Client: The target is a ParE-like toxin domain protein of a type II toxin-antitoxin system, from the Patescibacteria group: MSEPENASYQIVTIPVSRQALKKLPLRIRKHLISAMEILKTDPYQTEELQPPWSGFRSLHSKYQNTQYRIVYEVDKTNSRVIIRYAATRENFYRDLRHLHLKPLVKNETSG

The starting binder is a nanobody, numbered sequentially along its chain: DVQLVESGGGLVQPGGSLRLSCAASESFIRFNPMAWYRQGPGEQRELVAVISTGGVTYYADSVKGRFTISRDNAKNMVYLLMSNLRPEDTAVYYCNRGRNAPWGQGTQVTVSS

Modelled complex:
Amino acid sequence: MSEPENASYQIVTIPVSRQALKKLPLRIRKHLISAMEILKTDPYQTEELQPPWSGFRSLHSKYQNTQYRIVYEVDKTNSRVIIRYAATRENFYRDLRHLHLKPLVKNETSG
Amino acid sequence: DVQLVESGGGLVQPGGSLRLSCAASESFIRFNPMAWYRQGPGEQRELVAVISTGGVTYYADSVKGRFTISRDNAKNMVYLLMSNLRPEDTAVYYCNRGRNAPWGQGTQVTVSS
Repeated sequence: MSEPENASYQIVTIPVSRQALKKLPLRIRKHLISAMEILKTDPYQTEELQPPWSGFRSLHSKYQNTQYRIVYEVDKTNSRVIIRYAATRENFYRDLRHLHLKPLVKNETSG
Repeated sequence: DVQLVESGGGLVQPGGSLRLSCAASESFIRFNPMAWYRQGPGEQRELVAVISTGGVTYYADSVKGRFTISRDNAKNMVYLLMSNLRPEDTAVYYCNRGRNAPWGQGTQVTVSS
């Protein structure tokens, strides 16, 4: 049975992003896990990150008065959204610089 | 086959309000994140708002602060409350679980003085 590439995306975490989520208080973790469902509908409507993180996107989500960001890649071929990290807005870029992110998804560049 | 039925559109003056409704056959809405999209004349269909099964919302910048997406899982319904409507909000509005899923007929919203 072929996977339905045009229905919705599967949300996948990796060890780094799972650890980032586990470090968050439970209420915030539940909120962000629920927010990730937004990406199942249309993962391309969010902000794409600036270099050096080209090819990654971020989802912005507010819980109470704190802004959170979730960085991810879209694996269109396998209909997956790969969650790479999550943090507050204030810590986000600092943490990304330490992570040495490399794309897990091979992308065809335009052109 | 899931059938999606949008309703609640109409003609409204700038500054006005409308509430759109989305119904589906079976329990489709209850178990999926749901979105509202719109397509204006000669435009591509664009995302307006999304709501997760747990009630977390996301809005396009153009509607943030004016539109509210909500859901009633017990009734298998999704709503879009539109306030402070502008002429540029004129479009056919669609609900769906994602851009690539089958579309309903939509409901027309026209904002005109």

Where do they meet?

Consultant: The site centers on the target's helical residues H31, S34, A35, E37, I38, K40 and T41, with loop residues D42 and Q45 and strand residue L59 nearby. The binder covers the helix with P33 from CDR1 and V50, S52, T53, V56 and Y58 from CDR2. Its framework L47 rests on Q45, and its CDR3 R99 reaches T41 and D42. All the structures and binding outcomes here come from computation, and none from measurement.

Client: What does Y58W do in the binder's CDR2?

Consultant: It ranks better and becomes the running best. Tyrosine packs on the target's I38 and L59 and hydrogen-bonds to the Q45 backbone. Tryptophan gives up that bond and L59, lying against I38 and Q45. Its broader ring may cover this patch well enough to outweigh the losses.

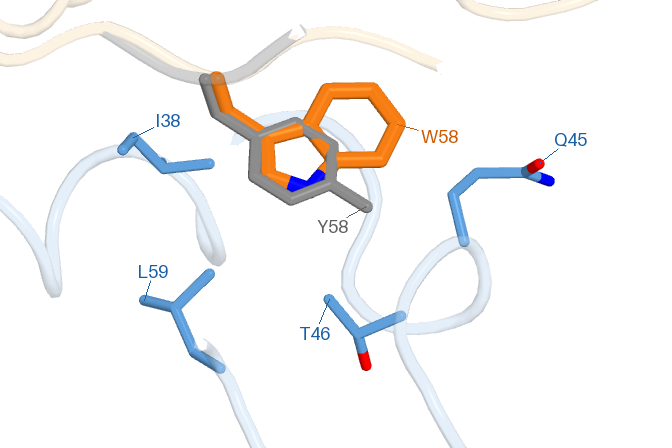
Y58W beside target I38, Q45, T46 and L59, with the old side chain gray, the new one orange and target residues blue. Here and below, any dashes link polar atoms that lie close in one sampled model; some don't hold up in repeat predictions, and the text doesn't count them.

Client: With W58 carried forward, what about R97N in CDR3?

Consultant: The predicted effect is strongly negative. Arginine only grazes the target's E5, A7 and T41, yet the asparagine variant has no reliable bound position. Such light contacts don't explain the drop, though arginine may support the loop or complement nearby acidic residues.

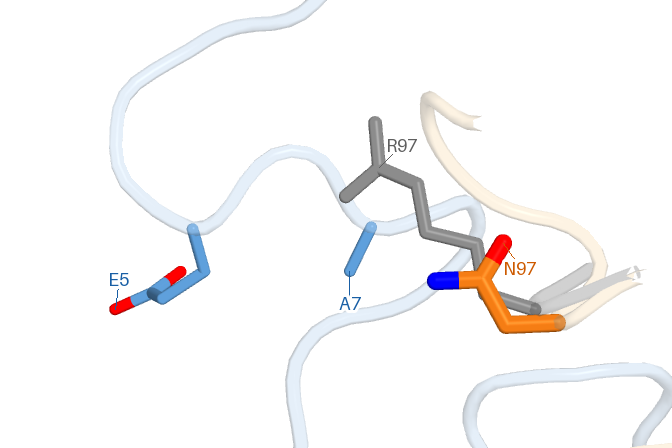
R97N with target E5 and A7.

Client: And G54E in CDR2?

Consultant: It ranks about level with the running best, so glycine stays. Glycine brushes the target's S34, whereas glutamate packs against it. There seems to be room for a side chain, but little reward.

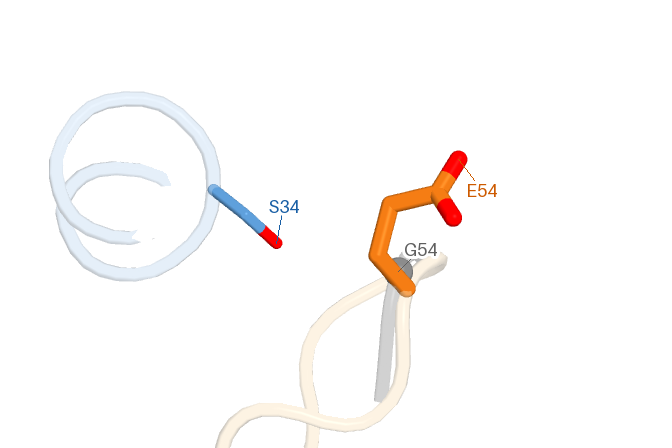
G54E with target S34.

Client: How does V50Y fare in CDR2?

Consultant: It is predicted to destabilize the complex greatly. Valine sits against the target's I38 and T41, and with tyrosine no convincing arrangement emerges. The ring is probably too large for a spot so close to the helix.

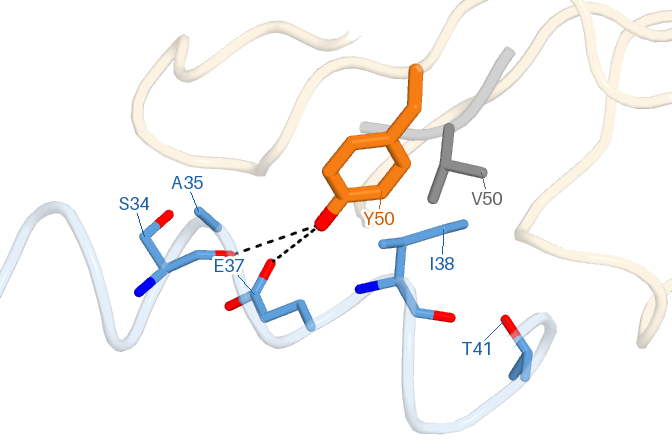
V50Y with target S34, A35, E37, I38 and T41.

Client: And V50W?

Consultant: That is far inferior by the score. Tryptophan keeps the target's I38 but trades T41 for A35 and E37. The binder's P33 also loses K40 and T41, and its S52 stops packing on E37. The bulk appears to gain contacts at its neighbors' expense.

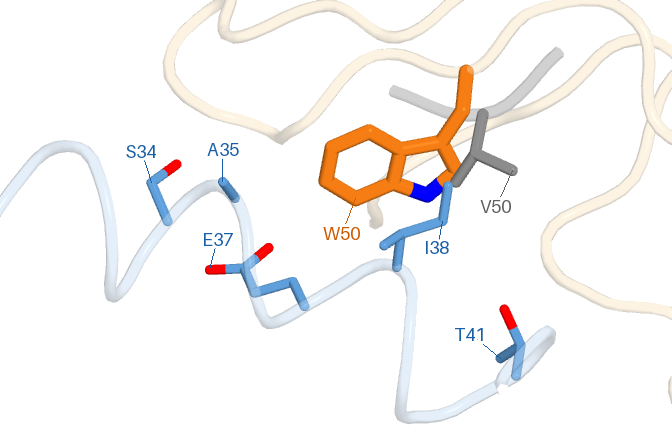
V50W with target S34, A35, E37, I38 and T41.

Client: What about V50I?

Consultant: It ranks worse, though less severely than the aromatics. Isoleucine packs on the target's I38 and T41 as valine does, and the binder's R97 gains a backbone hydrogen bond to T41. But P33 again comes away from K40 and T41, suggesting that even one extra carbon disturbs the fit. V50 stays.

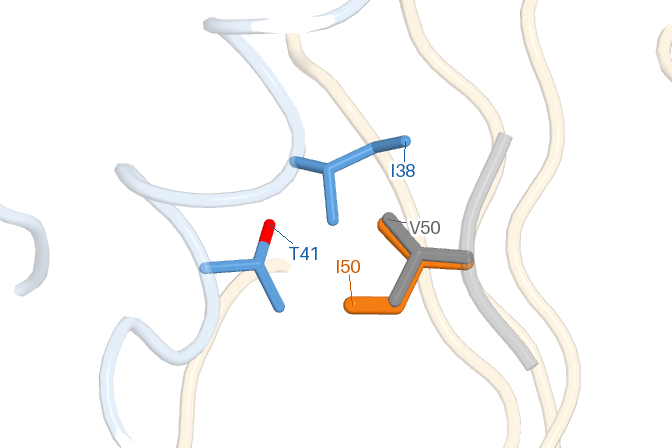
V50I with target I38 and T41.

Client: What happens with G55S in CDR2?

Consultant: The predicted effect is neutral. Glycine skims the target's S34, and serine makes no lasting contact with the target, so its hydroxyl has no evident partner there.

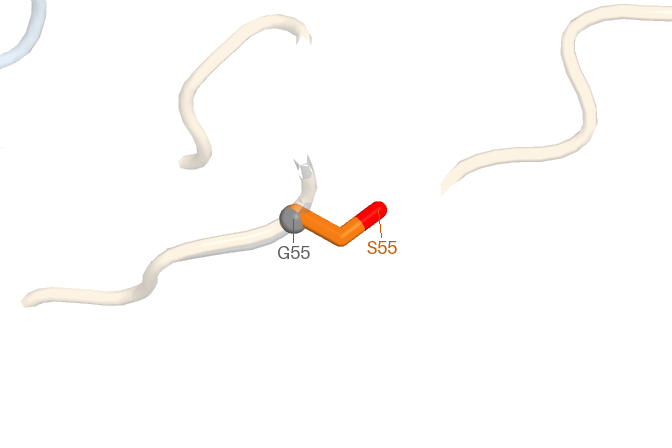
G55S, with no target residue close enough to draw.

Client: And G55L?

Consultant: The ranking is essentially unchanged. Leucine also drops the faint touch on the target's S34 and finds nothing to replace it. A hydrophobic side chain has little to offer without a surface to bury against.

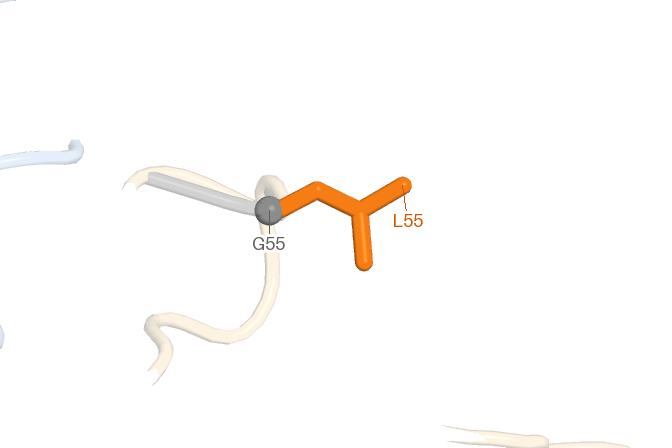
G55L, with no target residue near enough to show.

Client: How does R97Y compare with the running best?

Consultant: It is computed to be unfavorable. Of arginine's glancing contacts with the target's E5, A7 and T41, tyrosine retains just A7. Both this edit and R97N remove a positive charge near an acidic stretch, which may matter, although no salt bridge is seen.

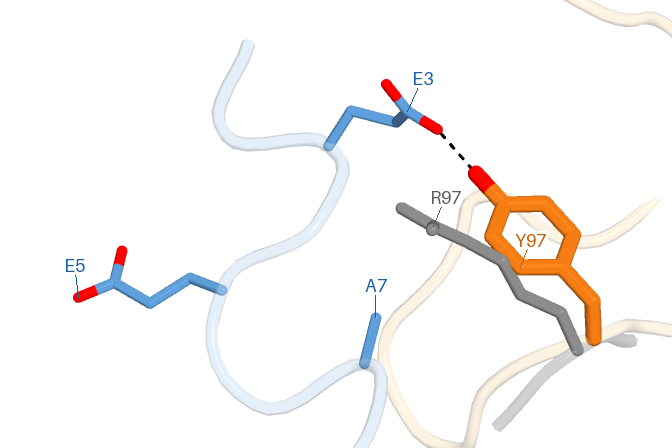
R97Y with target E3, E5 and A7.

Client: What does P33Y do in CDR1?

Consultant: It ranks far worse. Proline nestles against the target's E37, K40 and T41, while the tyrosine variant cannot be placed with confidence. A compact, rigid ring probably fits this helix face where a large aromatic cannot, and it may also hold CDR1 in shape.

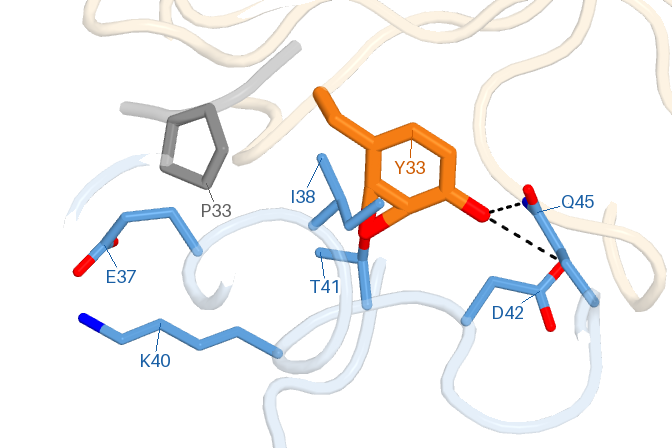
P33Y with target E37, I38, K40, T41, D42 and Q45.

Client: And G55V in CDR2?

Consultant: The predicted effect is negative. Like serine and leucine, valine loses the slight touch on the target's S34, so contacts don't explain why it differs. Its branching next to the backbone may strain the loop.

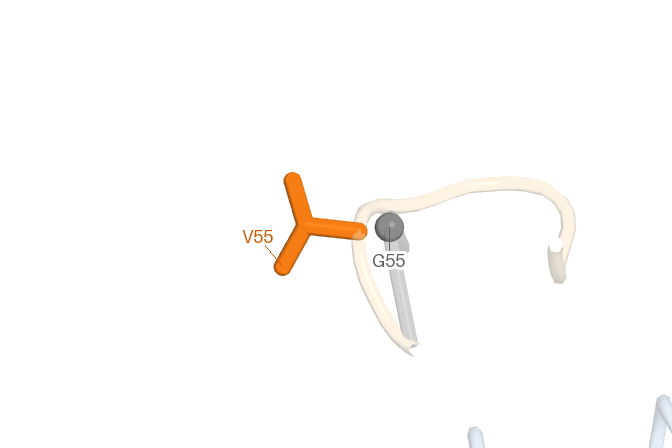
G55V, with no target residue within drawing range.

Client: What about A35H in the binder's CDR1?

Consultant: It is predicted to destabilize the complex. Alanine packs on the target's T41, whereas histidine only brushes T41 and D42, and the binder's P33 loses K40 and T41. As at position 50, a larger side chain seems to spoil the close fit.

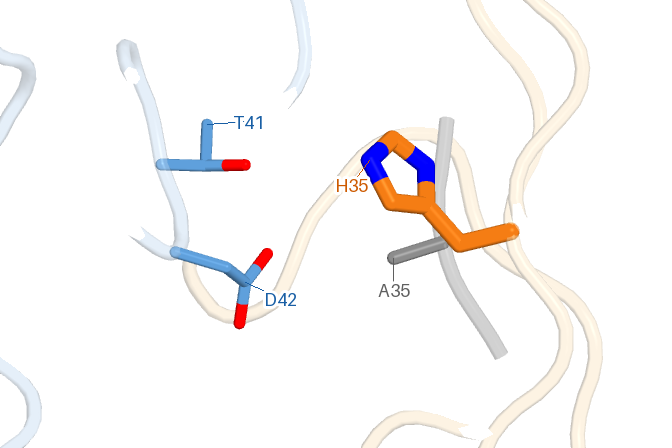
Binder edit A35H with target T41 and D42.

Client: How does G55D come out?

Consultant: It is about even by the score and is not kept. Aspartate retains glycine's light touch on the target's S34, and the binder's G54 gains a backbone hydrogen bond to that residue, without apparent benefit.

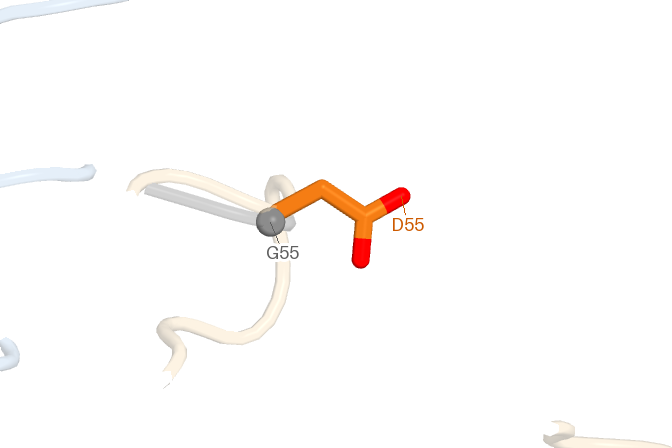
G55D, with no target residue close enough to appear.

Client: And G54S?

Consultant: It is computed to be neutral, so G54 remains. Serine turns a marginal contact with the target's S34 into a hydrogen bond. At an exposed edge, such a bond may simply replace one with water.

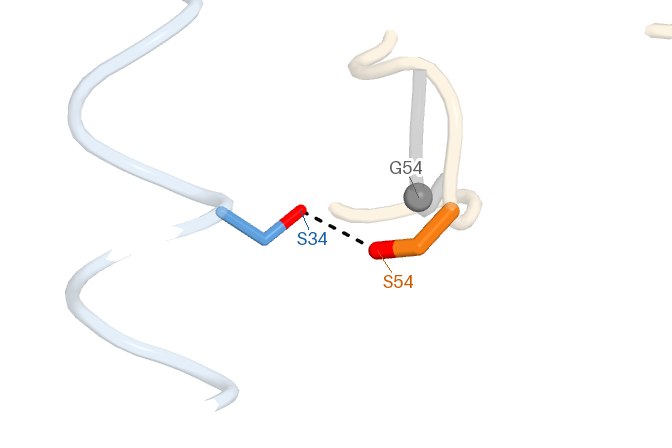
G54S with target S34.

Client: What does G98S do in CDR3?

Consultant: It is computed to be favorable, and joins W58 in the running best. Glycine hardly reaches the target's T41, while serine packs on S8 in the target's N-terminal loop. A small side chain plausibly fills a gap there and may also make CDR3 less flexible.

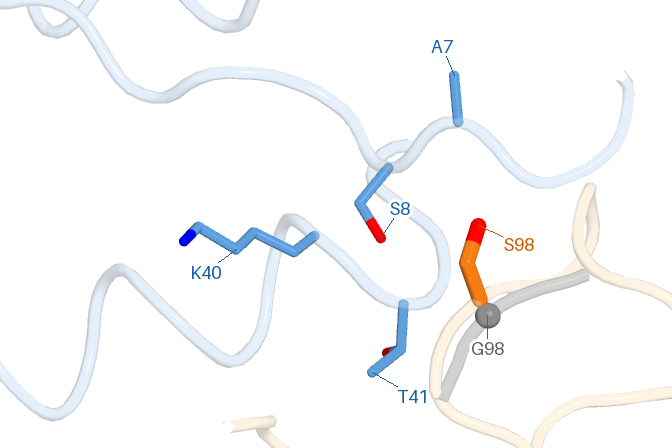
G98S with target A7, S8, K40 and T41.

Client: On that background, what about A101Y in CDR3?

Consultant: It ranks about the same, so alanine stays. Alanine has no consistent contact with the target, and tyrosine merely grazes N6. The position seems too peripheral for a ring to contribute.

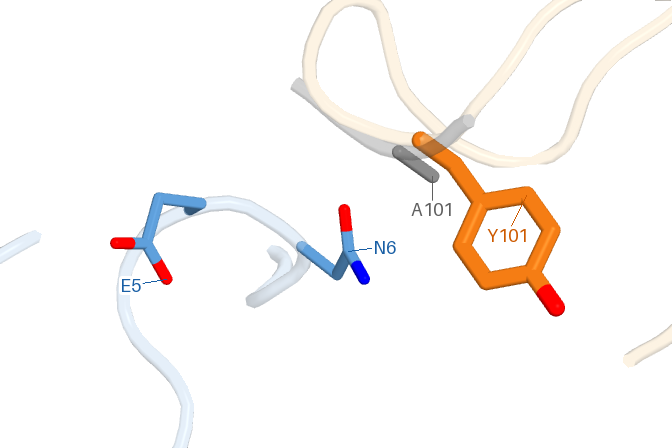
A101Y with target E5 and N6.

Client: And S98D?

Consultant: The predicted effect is negligible, and S98 is retained. Aspartate hydrogen-bonds to the target's S8 where serine packs on it. The binder's G54 gains a backbone hydrogen bond to S34, and its N100 bonds to the target's A7 backbone, but its R99 loses the backbone pairing with T41. The gains and the loss may cancel.

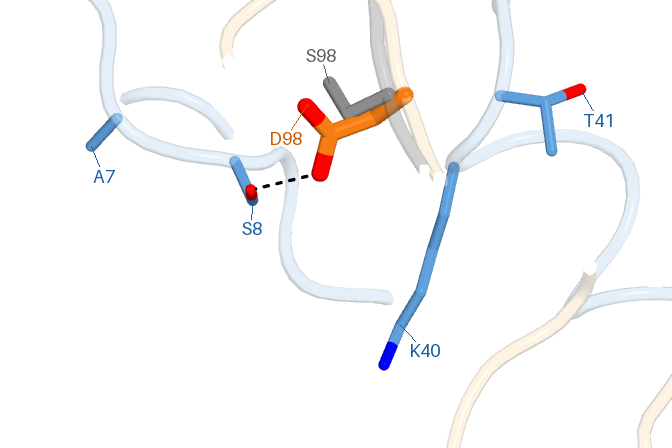
S98D with target A7, S8, K40 and T41.

Client: How does S98I fare?

Consultant: It is much inferior by the score. Serine's packing on the target's S8 gives way to a complex with no dependable geometry. Since serine and aspartate are both accommodated, isoleucine is probably too bulky or too nonpolar for this space.

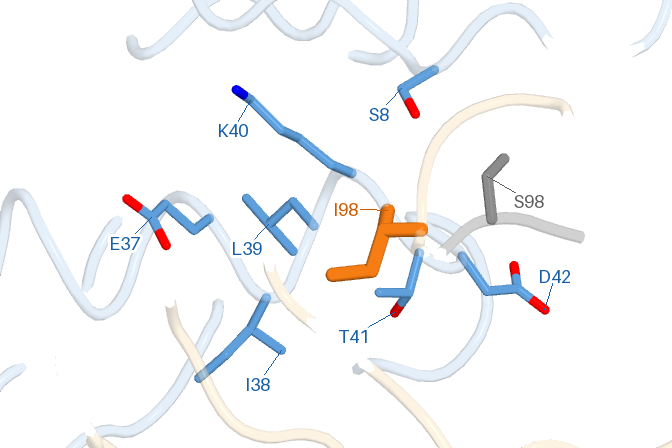
S98I laid onto the earlier design's pose, with target S8, E37, I38, L39, K40, T41 and D42.

Client: Which design is best overall?

Consultant: The one carrying Y58W and G98S, which ranks far better than the start and has a confidently predicted interface: DVQLVESGGGLVQPGGSLRLSCAASESFIRFNPMAWYRQGPGEQRELVAVISTGGVTWYADSVKGRFTISRDNAKNMVYLLMSNLRPEDTAVYYCNRSRNAPWGQGTQVTVSS

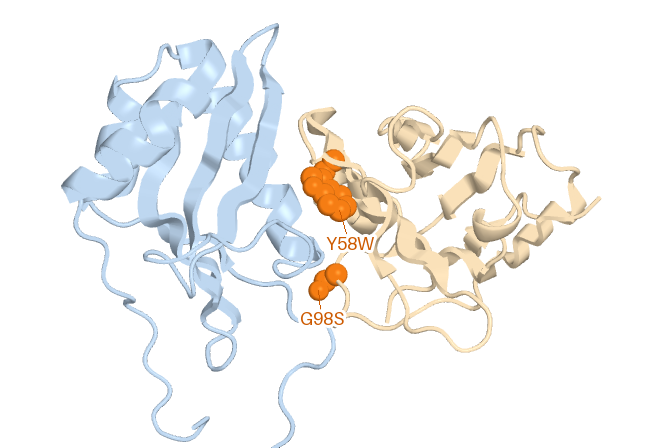
The whole final complex, with the target pale blue, the binder pale orange and side chains that differ from the start as orange spheres.

Client: So what does this target want from a binder?

Consultant: The predictions favor a close fit along the target's helix, with compact binder residues at the center: P33 against E37, K40 and T41, alanine 35 against T41, and V50 against I38 and T41. The large aromatic is favored at binder position 58, where tryptophan covers the target's I38 and Q45.

In CDR3 they favor a small polar residue at 98, serine or aspartate, beside the target's S8. They also favor keeping R97, which hydrogen-bonds to S8 in the final design.

Other modelled contacts are untested by edits. The binder's S52 and T53 hydrogen-bond to the target's S34 and E37 respectively, its V56 lies on H31, S34 and A35, and its L47 rests on Q45. Its Y37 and R99 bond to the T41 backbone, and R99 forms a salt bridge with D42.

The predictions argue against enlarging binder positions 33, 35 or 50, replacing R97, or placing isoleucine at 98 or valine at 55. Added contacts at 54 or 101 bring no computed gain, so an extra touch at the rim seems to matter less than preserving the fit around the target's I38 and T41.